# Side-chain substitutions in a minibinder for sarcosine oxidase subunit gamma

The target was sarcosine oxidase subunit gamma.

Target sequence: MADGSNMAGFEMAAYDCSILQLEGWDGAMAQFEVVLNRMLGGPLPNKVGDTARHDDELVIRIAPRRFWLLCDGPPPVLDIDAELGCALQLGEGRIRLRLSGRGLKQVLERCVAADWETLGDGRAVQTGLDRMPVLLLRRSGFECDLLVPRSLSKGLMEWIADASAAAT

Starting binder sequence: MKSLKEQAREIVKKKISLKEKLELLDELARENGGVLRMIFDEDGKDPKVQVIDGKDKEGIIFSVKELRKNEKKN

Computed backbone of the complex, before any changes:
């Protein structure tokens, strides 16, 4: 009864995250993916923009030979055979801004240059929000993550607050 | 020893921009294992900012209007 399943607005929360970039070399991708599947304990995303969740880690295919492993805590150390590919710590240069609620679609339609309705759950797209580069990850019809450069994140939050107030 | 709530209130009183206050409140939340939230009701007219301690989900809430009250002039 009081669970908030009928939320009329939305909320956003700022979380730390870290990114491990995983890239396989041209000509080695088939074996690279086999090794990664084994190390990460599950299937990798097939197409650019697809994601796969393995426990508390999210794998995003951001390019044909490149994945981001999105970690809430310290990223794992993966011992990648240098003949297959590499792992690069991108650190905490981005923050994960989680947006959720019934008002999410309305806010995103005003703010983000992406077609929310056609994006699909579990998909990610690089796009812009007021000219800021963001990676938009759709988790469900009422929940998404924005991966935002840390230095820009609070300006983004301020901008969204102002945009929300003006649209009323 | 200052509590998270006392530290948050000190940040709110500073004569700095909303963006800068959000930066300090976010850092405060992270240092305490928690999270910074912004909450919008149906109207969206007065969003709330909540600073949550990782051990206490209650935390402390300020309105955006309250946070802007002492903003420095530009």
């Amino acid at each position: 009864m009081a669970d908030g399943s009928n939320m009329a607005g939305f909320e956003m929360a700022a979380y730390d995250c870290s990114i491990l970039q995983l890239e396989g070399w041209d000509g080695a991708m088939a074996q690279f993916e086999v090794v990664l599947n084994r190390m990460l304990g599950g299937p990798l995303p097939n197409k650019v923009g697809d994601t796969a969740r393995h426990d508390d880690e999210l794998v995003i295919r951001i390019a044909p030979r490149r994945f981001w492993l999105l970690c809430d805590g310290p990223p794992p150390v993966l011992d990648i055979d240098a003949e297959l590919g590499c792992a690069l710590q991108l650190g905490e240069g981005r923050i994960r801004l989680r947006l959720s609620g019934r008002g999410l679609k309305q806010v995103l339609e005003r703010c983000v240059a992406a077609d929310w309705e056609t994006l699909g759950d579990g998909r990610a797209v690089q796009t812009g929000l007021d000219r800021m580069p963001v990676l938009l990850l759709r988790r469900s019809g009422f929940e998404c993550d924005l991966l935002v450069p840390r230095s820009l994140s609070k300006g983004l939050m301020e901008w969204i607050a102002d945009a929300s107030a003006a649209a009323t | 020893m200052k509590s998270l709530k006392e530290q948050a209130r000190e940040i709110v009183k500073k004569k700095i921009s909303l963006k800068e206050k959000l930066e300090l409140l976010d850092e405060l939340a992270r240092e305490n294992g928690g999270v910074l939230r912004m909450i919008f009701d149906e109207d969206g007219k007065d969003p709330k900012v909540q600073v949550i301690d990782g051990k206490d989900k209650e935390g402390i809430i300020f309105s955006v209007k309250e946070l802007r009250k002492n903003e420095k002039k530009n």

Every structure here was predicted, and every statement about binding was computed from those models rather than measured.

## Round 1: Leu22Glu and Arg68Leu

With glutamate in place of the binder's Leu22 and leucine in place of Arg68, predicted binding was weaker. Leu22, in the second helix, had rested against the target's Lys154. Glu22 instead lay against target residues Gly155 to Met157 and hydrogen-bonded to the backbone of Leu156 and Met157. The binder shifted, and its Glu23 and Asp26 no longer packed against Lys154.

In the third helix, Arg68 had formed salt bridges with the target's Glu158 and Asp162, whereas uncharged Leu68 made no lasting contact. Either change could have been costly. The starting design remained the parent, the best design so far.

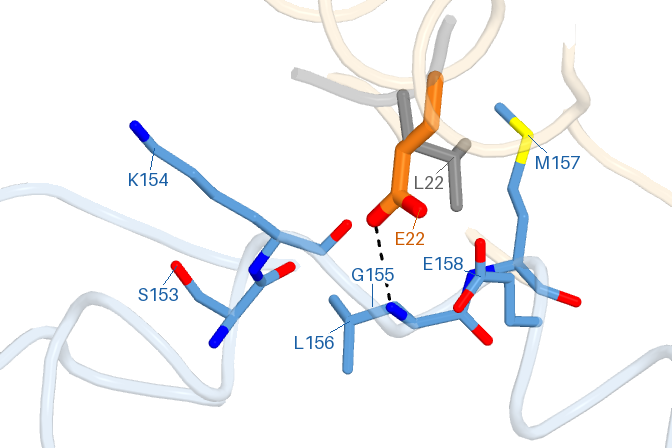
Glutamate in place of Leu22 near target residues Ser153 to Glu158, with the old side chain gray, the new one orange and the target blue. Dashes in these pictures mark polar contacts in a single prediction; the text follows the consensus of the predictions, so the two can differ.

## Round 2: Ser17Thr and Lys19Glu

Threonine in place of Ser17 and glutamate in place of Lys19 left predicted binding essentially unchanged. Loop position 17 made no persistent target contact with either side chain. In the second helix, Glu19 lay against the target's Lys154 and Gly155 as lysine had, suggesting that this packing tolerated either charge, although the new acid sat near the target's Glu158. The parent was retained.

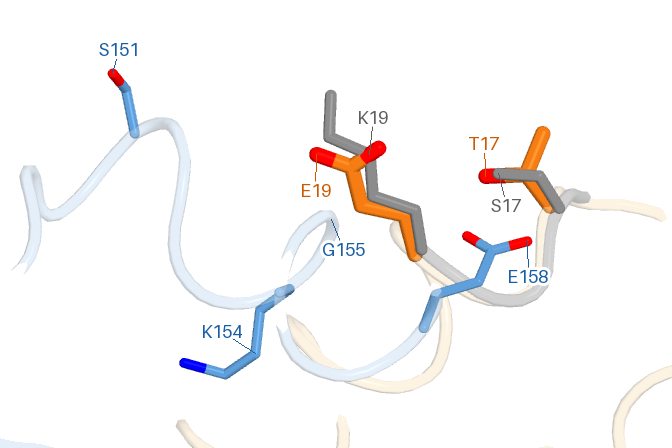
Glutamate in place of Lys19 and threonine in place of Ser17, shown with the target's Ser151, Lys154, Gly155 and Glu158.

## Round 3: Leu36Val and Ile39Pro

Valine in place of Leu36 and proline in place of Ile39 made predicted binding much weaker, and the model could not place the binder reliably. Both positions lay in the binder's first strand, which paired with a target strand. Leu36 had made a backbone hydrogen bond with the target's Ala14 and packed against Lys154 and Met157, while Ile39 had only grazed Phe10 and Glu11.

Valine has less reach than leucine, and proline lacks an amide hydrogen and fits poorly in strands. Either could have disturbed the pairing, and neither was kept.

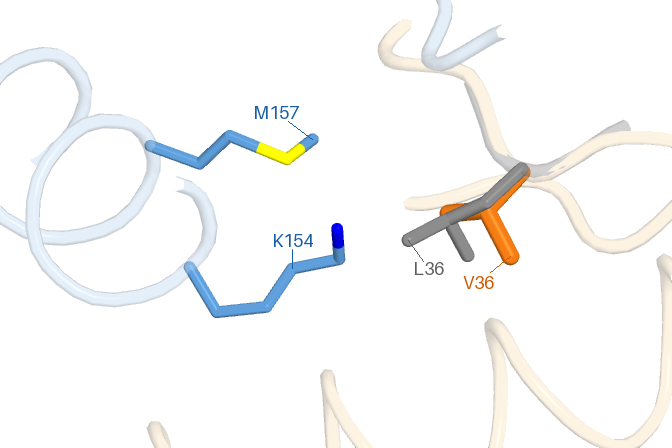
Valine in place of Leu36, laid onto the parent's pose beside the target's Lys154 and Met157.

## Round 4: Ile39Tyr and Glu42Val

Predicted binding weakened with tyrosine in place of Ile39 and valine in place of Glu42. The larger Tyr39 packed against the target's Glu11, which isoleucine had merely brushed. In the loop after the strand, Glu42 had rested on the target's Ala8, but Val42 only skimmed Ala8 and Gly9. This trade of contacts did not clearly explain the decline. The parent stood.

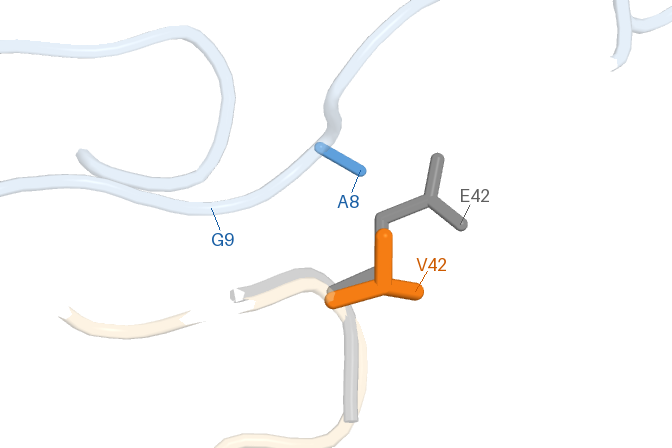
Valine in place of Glu42 beside the target's Ala8 and Gly9.

## Round 5: Lys19His and Val35Leu

Histidine in place of Lys19, together with leucine in place of Val35, gave weaker predicted binding. His19 stayed against the target's Lys154 and exchanged packing on Gly155 for a hydrogen bond to its backbone. In the first strand, Leu35 met the target's Tyr15 as valine had. The contacts offered no clear cause, and the pair was dropped.

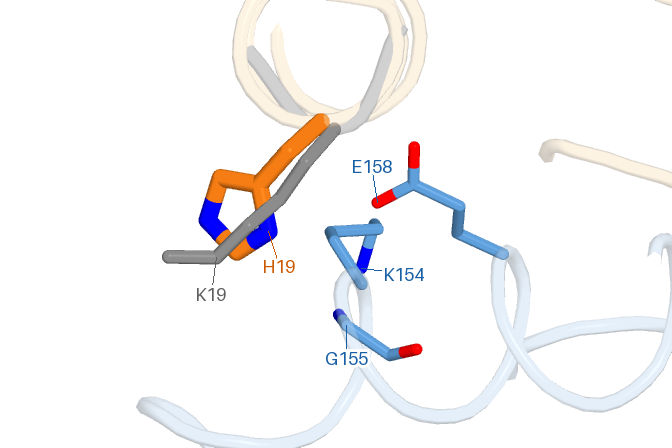
Histidine in place of Lys19 near the target's Lys154, Gly155 and Glu158.

## Round 6: Glu23Lys and Phe40Leu

Lysine in place of Glu23 and leucine in place of Phe40 weakened predicted binding sharply, leaving the binder's placement uncertain. Glu23, in the second helix, had lain against the target's Lys154, so a lysine there may have been repelled.

Phe40, in the first strand, had hydrogen-bonded to the target's Phe10 through the backbone, while its ring covered Phe10, Met12, Ala161 and Ser164. Leucine offered less surface to this largely nonpolar patch, though its share of the damage was unknown. Neither substitution went forward.

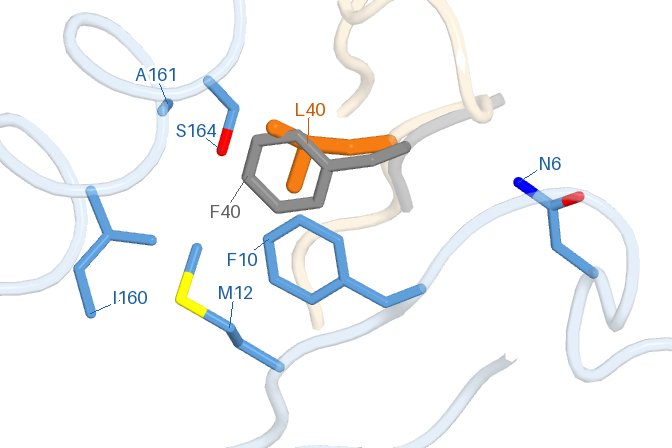
Leucine in place of Phe40 with the target's Phe10, Met12, Ile160, Ala161 and Ser164.

## Round 7: Glu42Leu and Arg68Lys

The variant with leucine in place of Glu42 and lysine in place of Arg68 had weaker predicted binding. No dependable pose emerged, so only the old contacts could guide interpretation. Glu42 had touched the target's Ala8, and Arg68 had bridged Glu158 and Asp162. Lysine preserves the charge but lacks arginine's broad guanidinium group, which may have mattered for engaging these acids. The parent did not change.

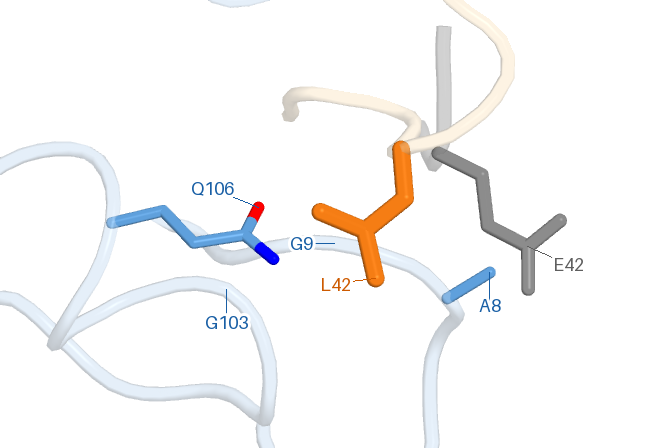
Leucine in place of Glu42 with the target's Ala8, Gly9, Gly103 and Gln106.

## Round 8: Lys19Glu and Arg30Lys

With glutamate in place of Lys19 and lysine in place of Arg30, predicted binding was stronger. Glu19 again packed against the target's Lys154 and Gly155, close to Glu158. Arg30, in the second helix, had formed a salt bridge with the target's Asp16 but also sat near the positive Arg150. Lys30 gave up both and hydrogen-bonded to the backbone of the target's Ala14.

Since Glu19 had brought no gain in round 2, Lys30 was the likelier contributor, perhaps by easing repulsion, although it was never tested alone. This variant became the parent.

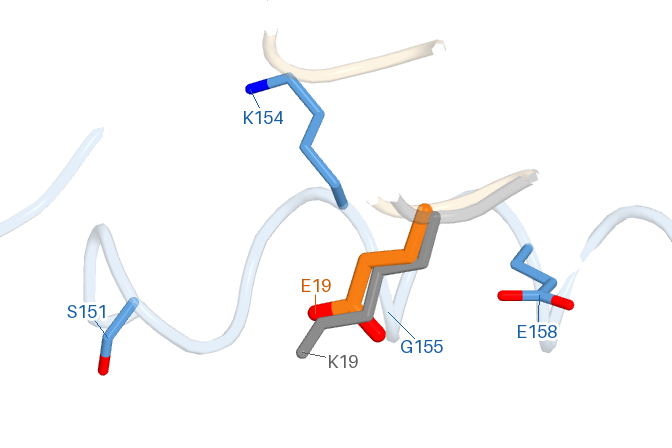
Glutamate in place of Lys19 beside the target's Ser151, Lys154, Gly155 and Glu158.

## Round 9: Leu18Ile and Glu58Lys

Isoleucine in place of Leu18 and lysine in place of Glu58 gave far weaker predicted binding. Ile18, in the second helix, still packed against the target's Glu158, and loop position 58 had no stable target contact before or after. The contacts left the drop unexplained. Isoleucine's β-branch suits helices less well than leucine, so an effect within the binder was possible. Both substitutions were discarded.

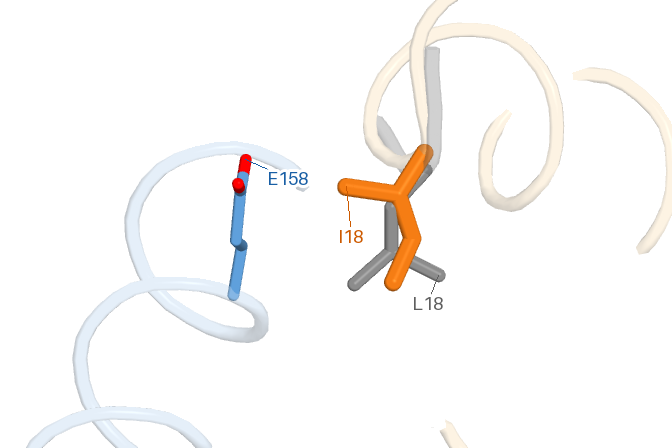
Isoleucine in place of Leu18 next to the target's Glu158.

## Round 10: Phe40His and Arg68Tyr

Predicted binding fell steeply with histidine in place of Phe40 and tyrosine in place of Arg68, and no trustworthy pose remained. Histidine brought a polar ring to the position that had covered the target's Phe10 and Met12. Tyrosine removed the charge that had paired with the target's Glu158 and Asp162. Both were plausible liabilities, and the round 8 design stayed the parent.

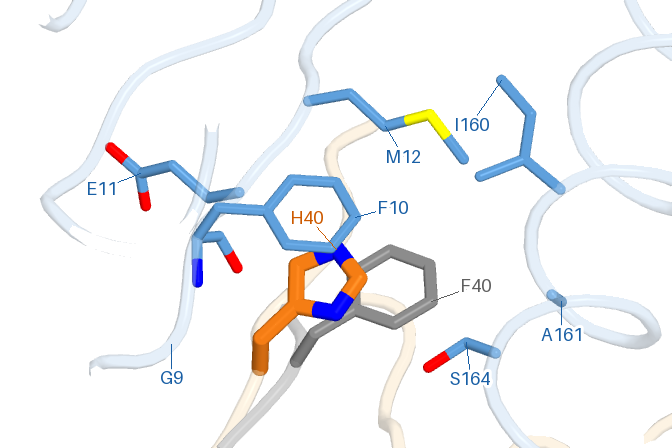
Histidine in place of Phe40, overlaid on the parent's pose near the target's Phe10, Met12, Ala161 and Ser164.

## Round 11: Glu23Lys and Phe40Lys

Lysine in place of both Glu23 and Phe40 made predicted binding much weaker, with the binder's position unresolved. Lys23 repeated the charge reversal beside the target's Lys154, while Lys40 put a charge where a ring had covered the target's Phe10 and Met12. Repulsion and the cost of burying a charge may both have contributed. The pair was set aside.

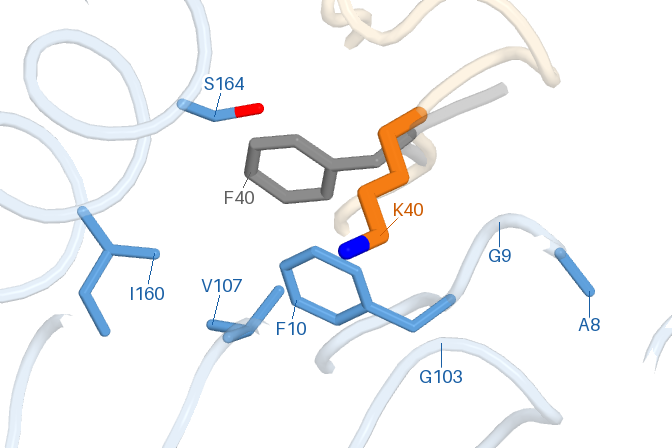
Lysine in place of Phe40, superimposed on the parent's pose with the target's Ala8, Gly9, Phe10, Ile160 and Ser164.

## Round 12: Leu18Val and Phe40Leu

Valine in place of Leu18 and leucine in place of Phe40 produced weaker predicted binding. Val18 still met the target's Glu158. Leu40 kept the backbone bond to the target's Phe10 and the packing on Phe10 and Ala161, but lost Met12 and Ser164. The binder's Met38 also lost touch with Ala161.

Thinner packing or another β-branched residue at position 18 could have been responsible. Leu40 allowed a defined pose here, which cast more suspicion on Lys23 in round 6. The parent was kept.

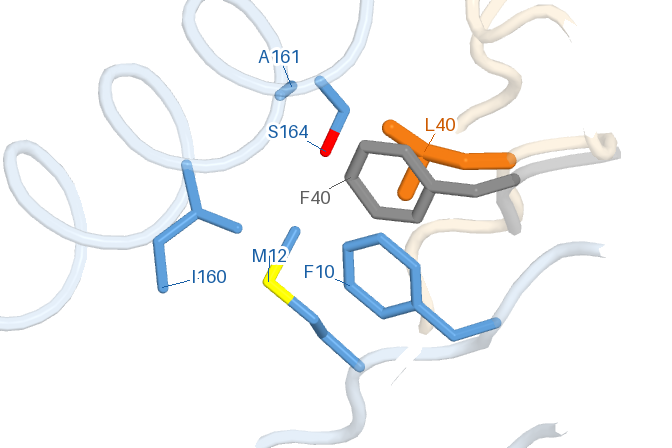
Leucine in place of Phe40 among the target's Phe10, Met12, Ile160, Ala161 and Ser164.

## Round 13: Leu22Glu and Lys45Ser

With glutamate in place of Leu22 and serine in place of Lys45, predicted binding was far weaker. Glu22 left the target's Lys154 for Met157, and the binder's Asp26 lost its packing and salt bridge with Lys154. In the loop, the short Ser45 did not maintain lysine's contact with the target's Thr168.

New packing by the binder's Arg37 on Glu11 and Val49 on Met157 evidently did not compensate. As in round 1, Glu22 coincided with a loosened hold on Lys154, suggesting that leucine helped seat the helix. Neither substitution was adopted.

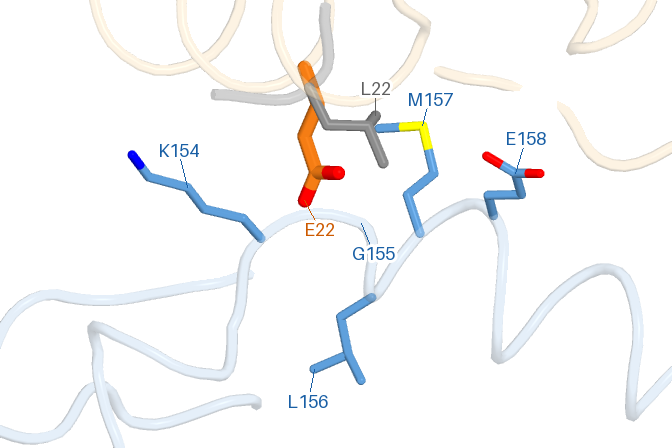
Glutamate in place of Leu22 alongside target residues Lys154 to Glu158.

## Round 14: Asp41Glu and Glu42Met

Predicted binding hardly moved with glutamate in place of Asp41 and methionine in place of Glu42. Loop position 41 only brushed the target with either acid. In this parent Glu42 had skimmed target residues Met7 to Gly9, whereas Met42 packed against Ala8 and Gly9 and made a backbone hydrogen bond with Ala8. The binder's Met38 lost contact with the target's Ala161, perhaps offsetting that gain. The parent stayed.

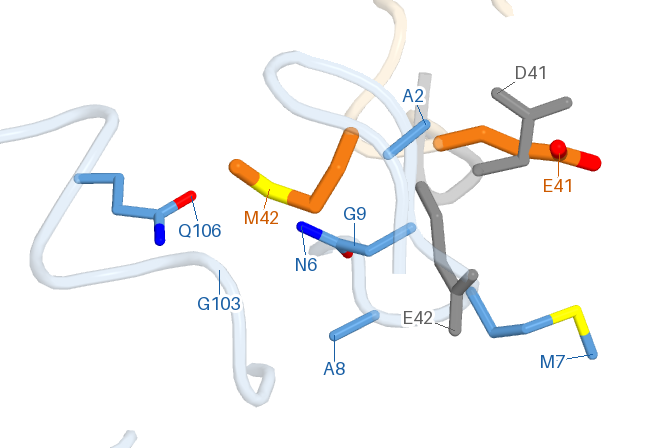
Methionine in place of Glu42 and glutamate in place of Asp41 near target residues Asn6 to Gly9.

## Round 15: Phe40Ile and Glu42Asn

Isoleucine in place of Phe40 and asparagine in place of Glu42 made predicted binding stronger. Ile40 kept the backbone bond to the target's Phe10 and packed against Phe10, Met12 and Ala161, losing Ser164. Unlike Leu40 it retained Met12, and its β-branched shape suits a strand.

Asn42 replaced glancing contacts with a backbone hydrogen bond to the target's Met7 and a hydrogen bond to the backbone of Gly9, apparently extending the pairing into the target's loop. The binder's Met38 again lost Ala161, so that contact seemed dispensable. The credit could not be divided between the substitutions, and both entered the new parent.

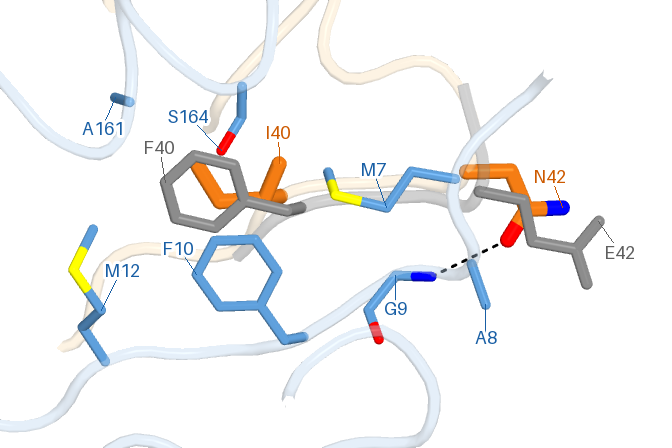
Isoleucine in place of Phe40 and asparagine in place of Glu42 with target residues Met7 to Phe10, Met12, Ala161 and Ser164.

## Round 16: Val35Lys and Gly44Asp

Lysine in place of Val35 and aspartate in place of Gly44 weakened predicted binding. Lys35 hydrogen-bonded to the target's Tyr15 instead of packing against it. Loop residue Gly44 had grazed the target's helix around Ala165, and Asp44 made no regular contact.

The binder's Lys30 and Leu36 lost their bonds to the backbone of the target's Ala14, and Asn42 lost its bond to Gly9. Lys30 turned to a salt bridge with the target's Asp16, near Arg150, as Arg30 once had. The pairing seemed to have frayed at both ends, and the round 15 design remained the parent.

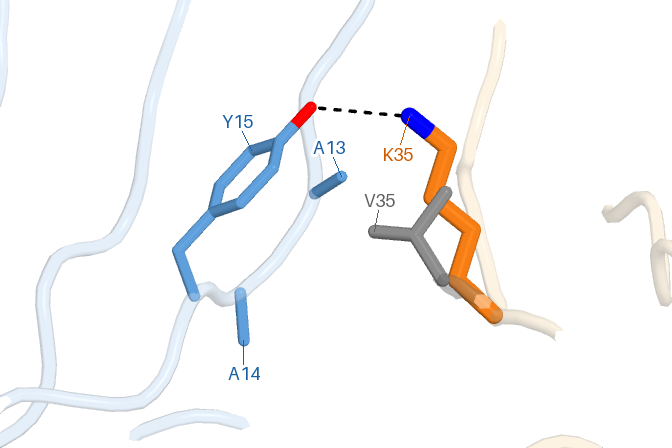
Lysine in place of Val35 beside the target's Ala13, Ala14 and Tyr15.

## Round 17: Met38Val and Ile40Phe

Valine in place of Met38 and phenylalanine in place of Ile40 left predicted binding much weaker and the pose undetermined. Met38, in the first strand, had made a backbone bond with the target's Met12 and packed against Met12 and Met157, a reach that valine probably could not match. Phe40 had supported defined poses earlier, making Val38 the main suspect, although the reversion to phenylalanine may also have hurt. Neither was kept.

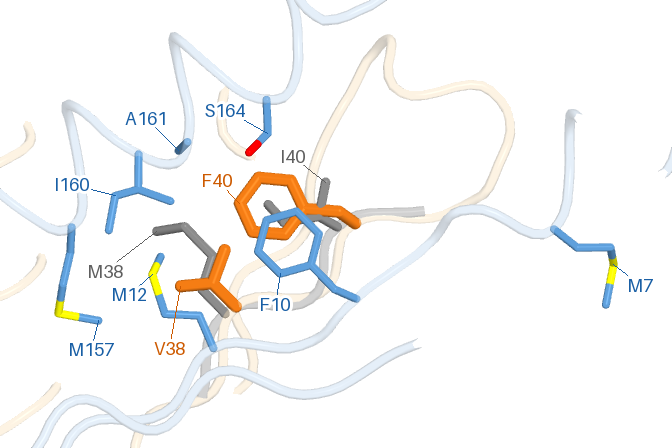
Phenylalanine in place of Ile40 and valine in place of Met38 with the target's Phe10, Met12, Met157, Ala161 and Ser164.

## The best design

The round 15 design was best overall, carrying Glu19, Lys30, Ile40 and Asn42. Its predicted binding was far stronger than that of the starting design, and its interface was modelled with confidence.

Final binder sequence: MKSLKEQAREIVKKKISLEEKLELLDELAKENGGVLRMIIDNDGKDPKVQVIDGKDKEGIIFSVKELRKNEKKN

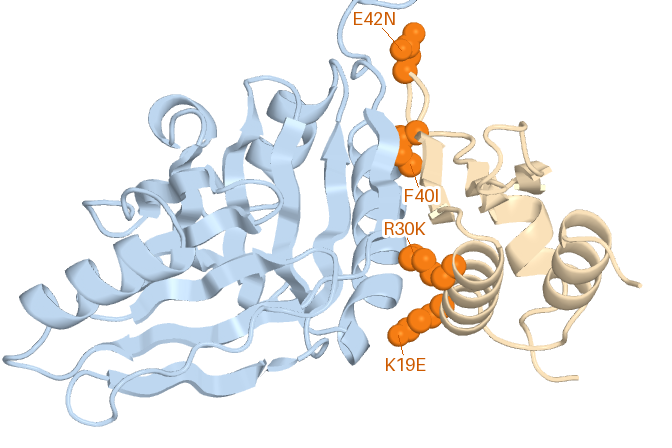
The whole final complex, with the target pale blue, the binder pale orange and the side chains that differ from the start as orange spheres.

## What the predictions favored

The predictions favored a binder strand pairing through Leu36, Met38 and Ile40 with the target's Ala14, Met12 and Phe10, continued by Asn42 along the target's loop. Nonpolar side chains suited this strand: valine at 35 against the target's Tyr15, leucine at 36 and methionine at 38 reaching Met157, and isoleucine at 40 covering Phe10, Met12 and Ala161. The binder's Arg37 added a salt bridge to the target's Glu11.

Against the target's helix, the favored binder had leucines at 18 and 22, acids at 23 and 26 around the target's Lys154, and arginine at 68 for the target's Glu158 and Asp162. Lysine at binder position 30 was favored alongside Glu19, bonding to the backbone of the target's Ala14.

Because substitutions came in pairs, the warnings remained inferences. Weaker predicted binding accompanied proline in the binder's strand, valine at 36 or 38, polar or charged residues at 40, β-branching at 18, glutamate at 22, lysine at 23 or 35, and every replacement tried for Arg68.